Mutations in a minibinder against a Paracoccaceae ribosomal subunit interface protein

Target sequence, possibly a single domain of the protein: MQKRRDDMQFQMNTGSDIHGDRHLVDDAEKIVTAALGHLAHRLSRLEVHLADVNGAKGGADDIRCTIEARPEGMKPLAVTHSDANAKAAMHGAAKKLRTLLDSEFGKLARR

Starting binder sequence: QSFEYFIYFVKPDEEEENNPEFKKIQKEFNDSDTVEEIDKQIKKLKKFYKDKPEKLKERLEMYEKQREIIKREEERRAAAQ

Co-folded model of the target and the binder:
Amino acid sequence: MQKRRDDMQFQMNTGSDIHGDRHLVDDAEKIVTAALGHLAHRLSRLEVHLADVNGAKGGADDIRCTIEARPEGMKPLAVTHSDANAKAAMHGAAKKLRTLLDSEFGKLARR
Amino acid sequence: QSFEYFIYFVKPDEEEENNPEFKKIQKEFNDSDTVEEIDKQIKKLKKFYKDKPEKLKERLEMYEKQREIIKREEERRAAAQ
């Protein structure tokens, strides 16, 4: 079976306590790749930002994920989703990004 | 105590995809834990892209964001003593 050629280069920024968490980077790659599919070929860059939201207790959503995508020939697009953990936050953000990209690319195709 | 992570997915160009010098710079950047180590990799990246300033600017943005995060952590440790 031949694999698709869509090799994006990974950069990782670490925080104080979760540095070296290879599962976090692997999860990000898998989640983003699965959500975008072939649309990833139309992006030159994608940035995943995860932040621990310090805040009031009783909050259910302690991790915020923002994904900024840079489609070739278009302005950057961004989505945000918060959830109880990093993986869930990335899943929600990736789904929002796919919906946004489908919408933006659909508008261009209809004109 | 906030934690911040930036993970970048960047489509490599021809010079990056098959170039062991670039791959080494990238690996050492990913392994860097201090501002001094990041600055070494930034210097290497500037040499690698000396003749391509627009590409350098695009790639350097990611290195500089990591540098800011590490610098903030070093400052927090120094202030906490």
């Amino acid at each position: 079976m031949q694999k698709r050629r869509d090799d994006m280069q990974f950069q990782m920024n670490t925080g104080s306590d979760i540095h070296g968490d290879r599962h976090l980077v692997d999860d990000a790659e898998k989640i983003v790749t699965a959500a975008l599919g072939h649309l990833a070929h139309r992006l030159s860059r994608l940035e995943v930002h995860l932040a621990d939201v310090n805040g009031a207790k009783g909050g259910a959503d302690d991790i915020r994920c923002t994904i900024e995508a840079r489609p070739e020939g278009m302005k950057p697009l961004a989505v945000t989703h918060s959830d109880a953990n990093a993986k869930a936050a990335m899943h929600g953000a990736a789904k929002k990004l796919r919906t946004l990209l489908d919408s933006e690319f659909g508008k261009l195709a209809r004109r | 105590q906030s934690f911040e992570y930036f993970i970048y997915f960047v489509k490599p160009d021809e010079e990056e995809e098959n170039n062991p010098e670039f791959k080494k710079i990238q690996k050492e950047f990913n392994d860097s834990d201090t501002v001094e180590e990041i600055d070494k990799q930034i210097k290497k990246l500037k040499k690698f892209y000396k003749d391509k300033p627009e590409k350098l600017k695009e790639r350097l943005e990611m290195y500089e964001k990591q540098r800011e995060i590490i610098k903030r952590e070093e400052e927090r440790r120094a202030a906490a003593q």

The site lay between two target strands. Binder strand 1 made backbone hydrogen bonds with target Gln9 to Asn13 on one side and Ser44 to Asp52 on the other. Binder Tyr5, Ile7 and Phe9 faced helical target residues, including Leu24, Val25 and Ala28, while binder helix 4 lay over a polar surface bearing target Arg45 and Glu47.

All structures and binding outcomes here were predicted by a model, not measured. Every mutation was in the binder, and each variant was compared with the reference, the best design up to that point.

Phe3Asn, Phe6Asn and Ile7Tyr together were predicted to weaken binding greatly. In the reference, Phe3 rested on target Asp52, Phe6 on Glu47 and His49, and Ile7 on Val25. The variant could not be placed reliably. Losing two aromatic rings and crowding position 7 were both plausible causes.

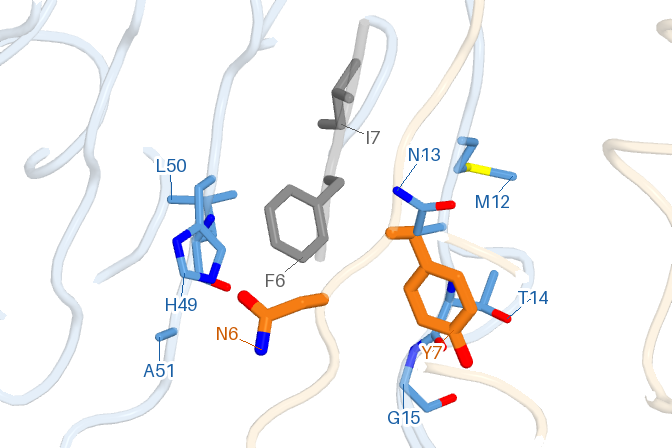
Ile7Tyr and Phe6Asn laid onto the reference pose near target Asn13 and His49, with old side chains gray, new ones orange and target residues blue. Dashes in these pictures mark polar contacts in a single prediction; the text follows the consensus of the predictions, so the two can differ.

With Ile7Gln and Ile69Gln, predicted affinity was much lower. Ile7 had met target Val25, whereas Ile69 only grazed Thr14. No dependable pose emerged, but a polar amide was probably a poor match for the hydrophobic surroundings of position 7.

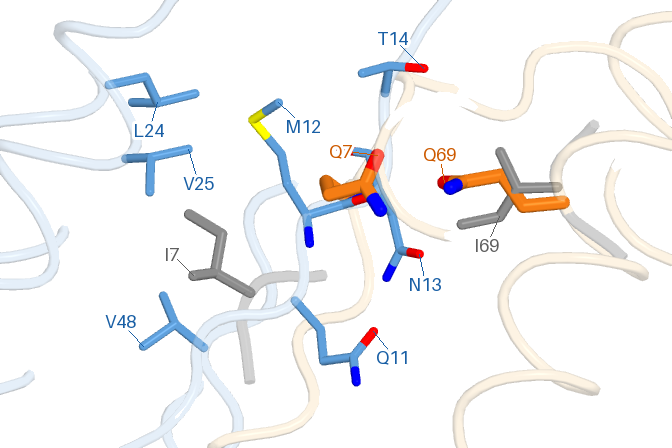
Ile7Gln and Ile69Gln laid onto the reference pose near target Thr14, Leu24 and Val25.

The combination of Tyr8His, Asn30His and Met62Ser was far inferior by the score. Tyr8 had lain against target Glu47, and Met62 against Gln11, with Asn30 at the fringe. The new arrangement was uncertain, so the loss could not be traced to any one contact.

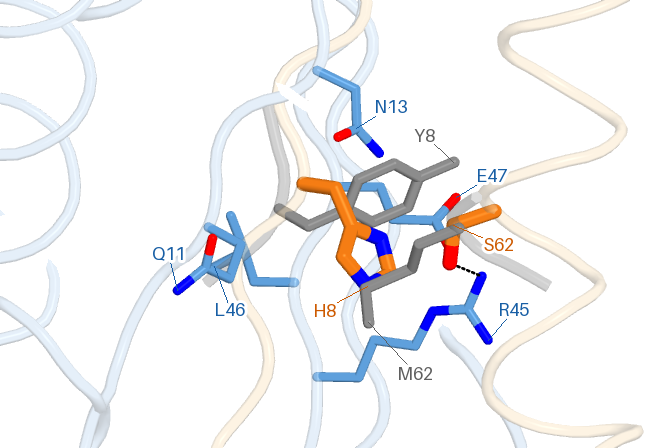
Tyr8His and Met62Ser near target Gln11, Arg45 and Glu47.

Phe3Tyr, Tyr5Phe and Glu73Asn were predicted to destabilize the complex. The first two added one hydroxyl beside target Asp52 and removed another from the ring that contacted Thr14, Leu24 and Leu50. The third shortened a side chain touching target Ser16. Without a trustworthy pose, their effects remained unresolved.

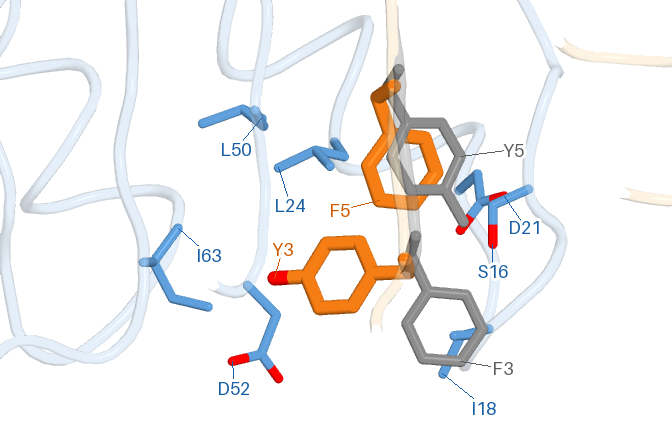
Tyr5Phe and Phe3Tyr near target Leu24, Leu50 and Asp52.

Tyr8Ala with Asn30Arg left predicted affinity essentially unchanged. Ala8 gave up the contact with target Glu47 but kept the backbone hydrogen bond to Gln11, against which Arg30 now packed. The ring at position 8 therefore seemed dispensable, unless the arginine compensated. Neither mutation was kept.

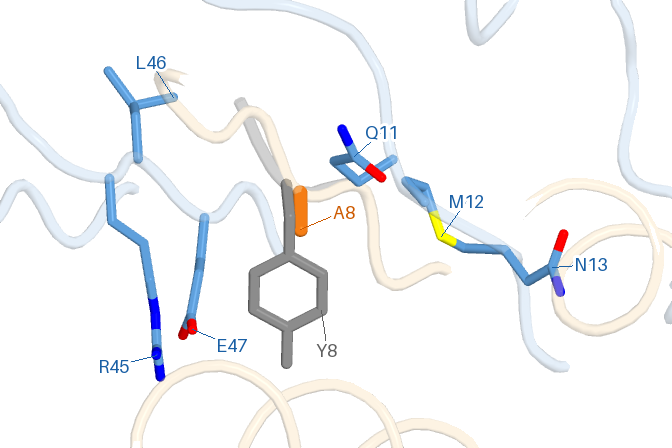
Tyr8Ala near target Gln11 and Glu47.

Gln1Ile and Phe9Asp were predicted to weaken binding sharply. Gln1 had only brushed target Asp52, but Phe9 had nestled among Met8, Phe10, Ala28, Glu29, Leu46 and Val48. Although the variant had no reliable pose, burying a carboxylate in this largely hydrophobic pocket was the likelier problem.

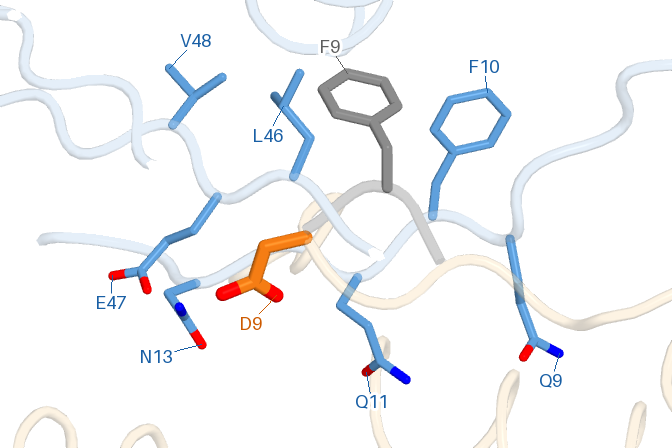
Phe9Asp laid onto the reference pose near target Phe10, Leu46 and Val48.

Glu17Ile, Phe29Gln and Glu58Asp raised predicted affinity, and all three entered the reference. Glu58 had hardly reached target Arg45, whereas Asp58 formed salt bridges with Arg45 and Arg70. Binder Glu61 also gained a bridge to target Arg70. Gln29 hydrogen-bonded to target Gln11, and position 17 stayed without a steady contact. Better pairing with the arginines may have driven the gain, though no mutation was isolated.

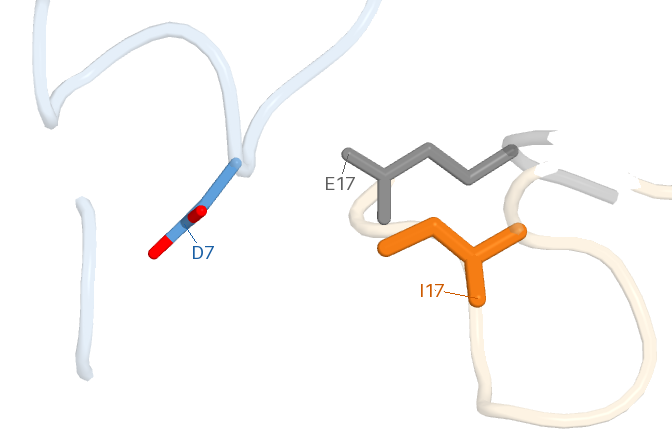
Glu17Ile with target Asp7.

A variant carrying Tyr5Ile, Lys11Ile and Gln66Asp was inferior by the score. Ile5 kept target Leu24 but lost Thr14 and Asp17. Ile11 packed against target Leu43 and Arg45 but, lacking an amine, forfeited the salt bridge to Glu72 and the hydrogen bond to the His41 backbone. Asp66 touched target Met12 instead of Asn13. The new packing apparently did not repay these losses.

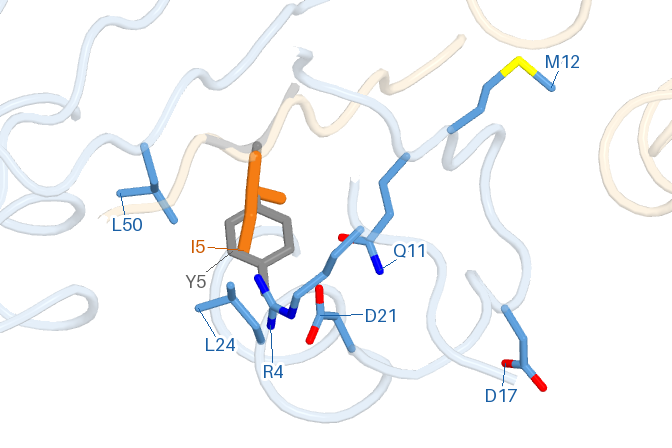
Tyr5Ile near target Asp17, Leu24 and Leu50.

Gln29Phe and Met62Thr were predicted to strengthen binding and were carried forward. Restoring Phe29 removed the hydrogen bond to target Gln11, suggesting that it was not essential. Met62 had contacted target Gln11 and Asn13, while Thr62 hydrogen-bonded to Arg45 and Glu47, a role suited to a small hydroxyl side chain among charges. Binder Tyr5 also gained packing with target Ile18 and Leu50, and Ile7 with Ala28.

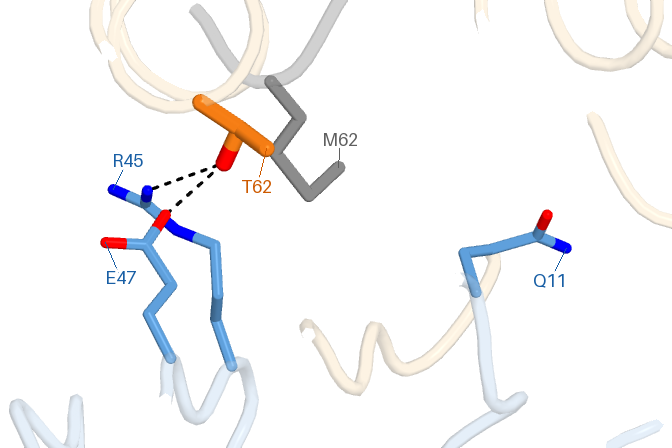
Met62Thr near target Gln11, Arg45 and Glu47.

Predicted affinity fell steeply with Asn18Ala, Lys65Glu and Ile69Val. Lys65 had formed salt bridges with target Glu47 and Glu68, while the other two positions had little or no contact. The pose became uncertain, but repulsion between Glu65 and those glutamates was the simplest explanation.

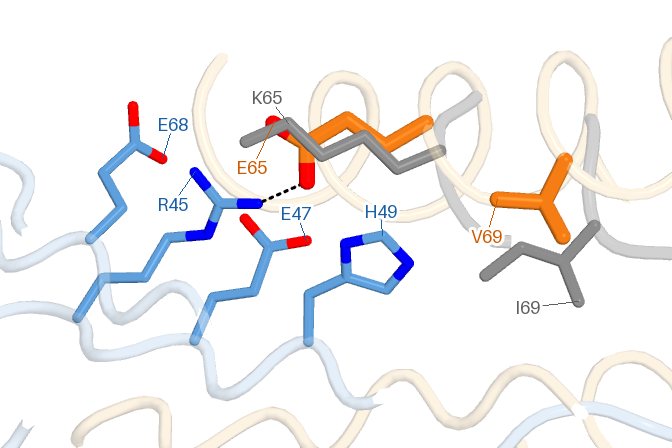
Lys65Glu and Ile69Val near target Glu47, His49 and Glu68.

Tyr5Ile paired with Asp58Trp was predicted to destabilize the complex severely. Tyr5 had spanned target Thr14, Ile18, Leu24 and Leu50 and hydrogen-bonded to the Ile18 backbone. Asp58 had paired with target Arg45. No convincing pose was found, and either the shorter reach at 5 or the missing charge at 58 could have contributed.

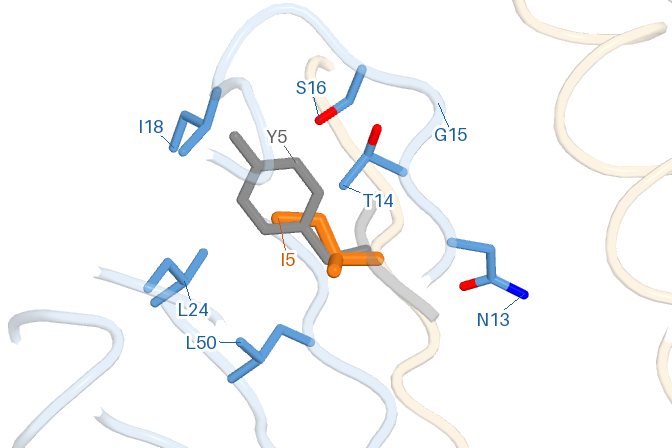
Tyr5Ile near target Thr14, Ile18, Leu24 and Leu50.

Tyr8Leu and Ile17Leu proved far inferior by the score. Leu8 packed on target Glu47 but lost the backbone hydrogen bond to Gln11 that even alanine had preserved, and Leu17 merely skimmed Gln9. Binder Tyr5, Ile7 and Val10 each lost a contact, suggesting that the strand sat less snugly.

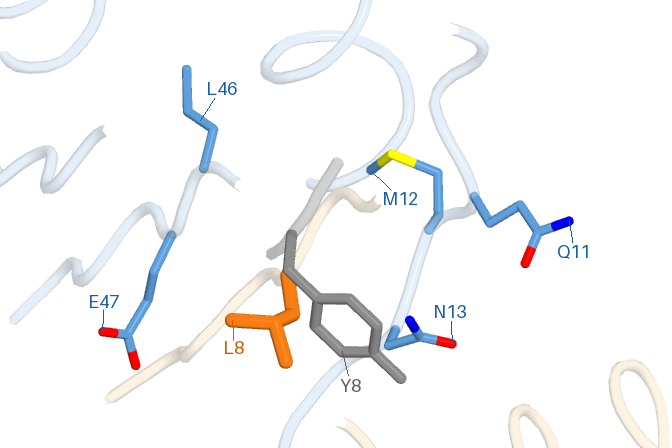
Tyr8Leu near target Gln11 and Glu47.

For Lys11Arg, Ile69Thr and Arg72Gln, predicted affinity was much lower. Arg11 added a hydrogen bond to the target Leu43 backbone but lost the Glu72 salt bridge despite keeping its charge. Thr69 packed on target Thr14 and Gly15, and Gln72 made no steady contact. Binder Tyr5 also slipped off target Ile18 and Leu50, so the cost may have arisen at either end of the strand.

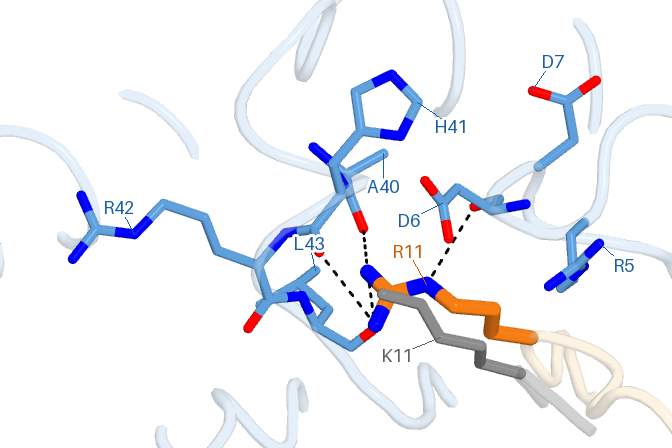
Lys11Arg near target Asp6, His41 and Leu43.

Gln1Asn and Glu4Asp were predicted to weaken binding substantially. Position 1 remained marginal. Glu4 had hydrogen-bonded to target His49 and, through its backbone, to Gly15, whereas Asp4 only packed against His49. Being one carbon shorter probably compromised that geometry.

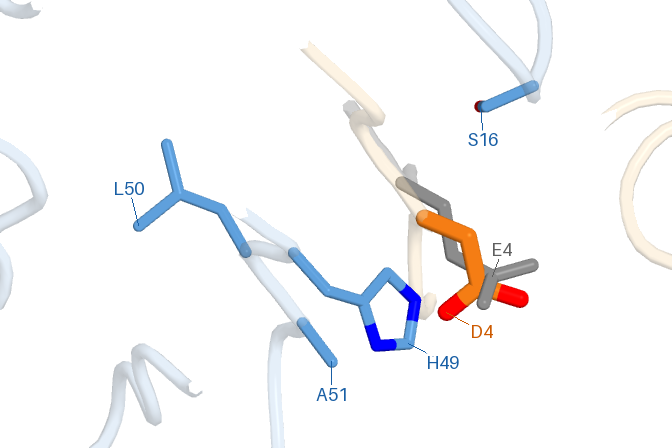
Glu4Asp near target Ser16 and His49.

Tyr5Thr with Phe6Thr was predicted to destabilize the complex greatly. Thr5 retained only target Leu50, and Thr6 lost both the packing on Glu47 and the backbone bond to Asn13. Threonine generally suits strands, but here it seemed too small to replace the two rings.

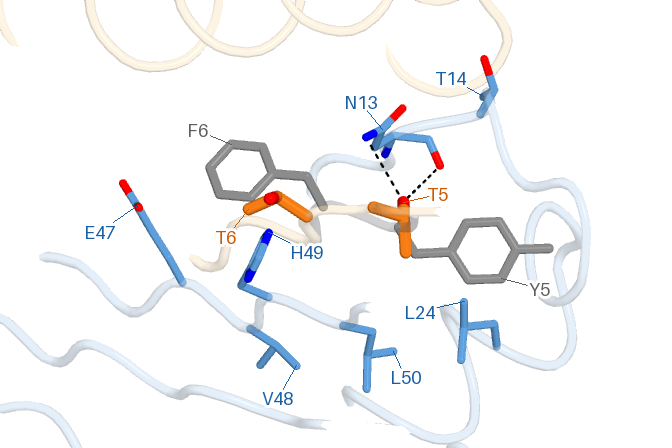
Tyr5Thr and Phe6Thr near target Asn13, Leu24, Glu47 and Leu50.

Pro12Leu, Ile17Leu and Gln66Met were superior by the score and were retained. Leu12 and Met66 packed on target Gln9 and Asn13, as their predecessors had, and Leu17 only grazed Gln9, so the contacts did not explain the gain. The presence of Ile17Leu here did point to Tyr8Leu as the likelier cause of that earlier pair's loss.

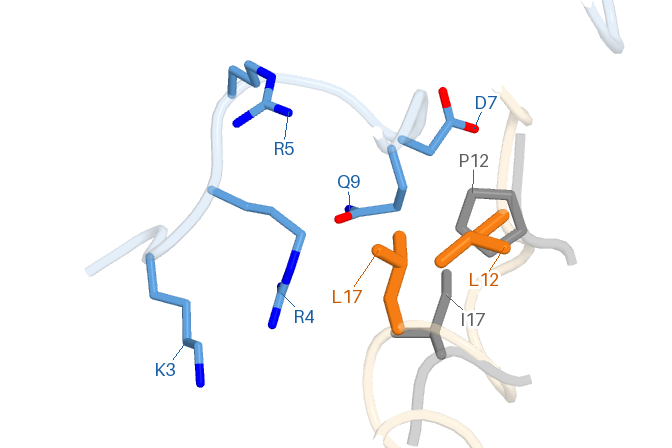
Pro12Leu and Ile17Leu near target Asp7 and Gln9.

This variant was the best overall, with a confidently modelled interface and much higher predicted affinity than the start. It carried Pro12Leu, Glu17Leu, Glu58Asp, Met62Thr and Gln66Met.

Final binder sequence: QSFEYFIYFVKLDEEELNNPEFKKIQKEFNDSDTVEEIDKQIKKLKKFYKDKPEKLKDRLETYEKMREIIKREEERRAAAQ

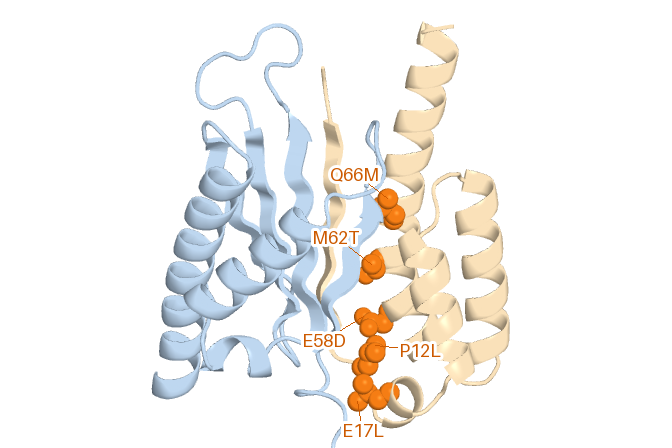
The whole final complex, target pale blue and binder pale orange, with side chains that differ from the start as orange spheres.

Because mutations always came in groups, the preferences at single positions remained inferences. The predictions favored a binder strand paired with both target strands, with Tyr5, Ile7 and Phe9 covering the hydrophobic surface around target Leu24, Val25, Ala28, Leu46 and Leu50. They also favored keeping Phe3 and Phe6, with Glu4 reaching target His49 and Lys11 reaching Glu72.

On binder helix 4, the predictions favored matching the target's charges: acids at 58 and 61 for Arg45 and Arg70, a small hydroxyl at 62 beside Glu47, and lysine at 65 for Glu47 and Glu68. They disfavored variants with smaller residues at 4, 5 or 6, polar residues at 7 or 9, leucine at 8, tryptophan at 58 or an acid at 65.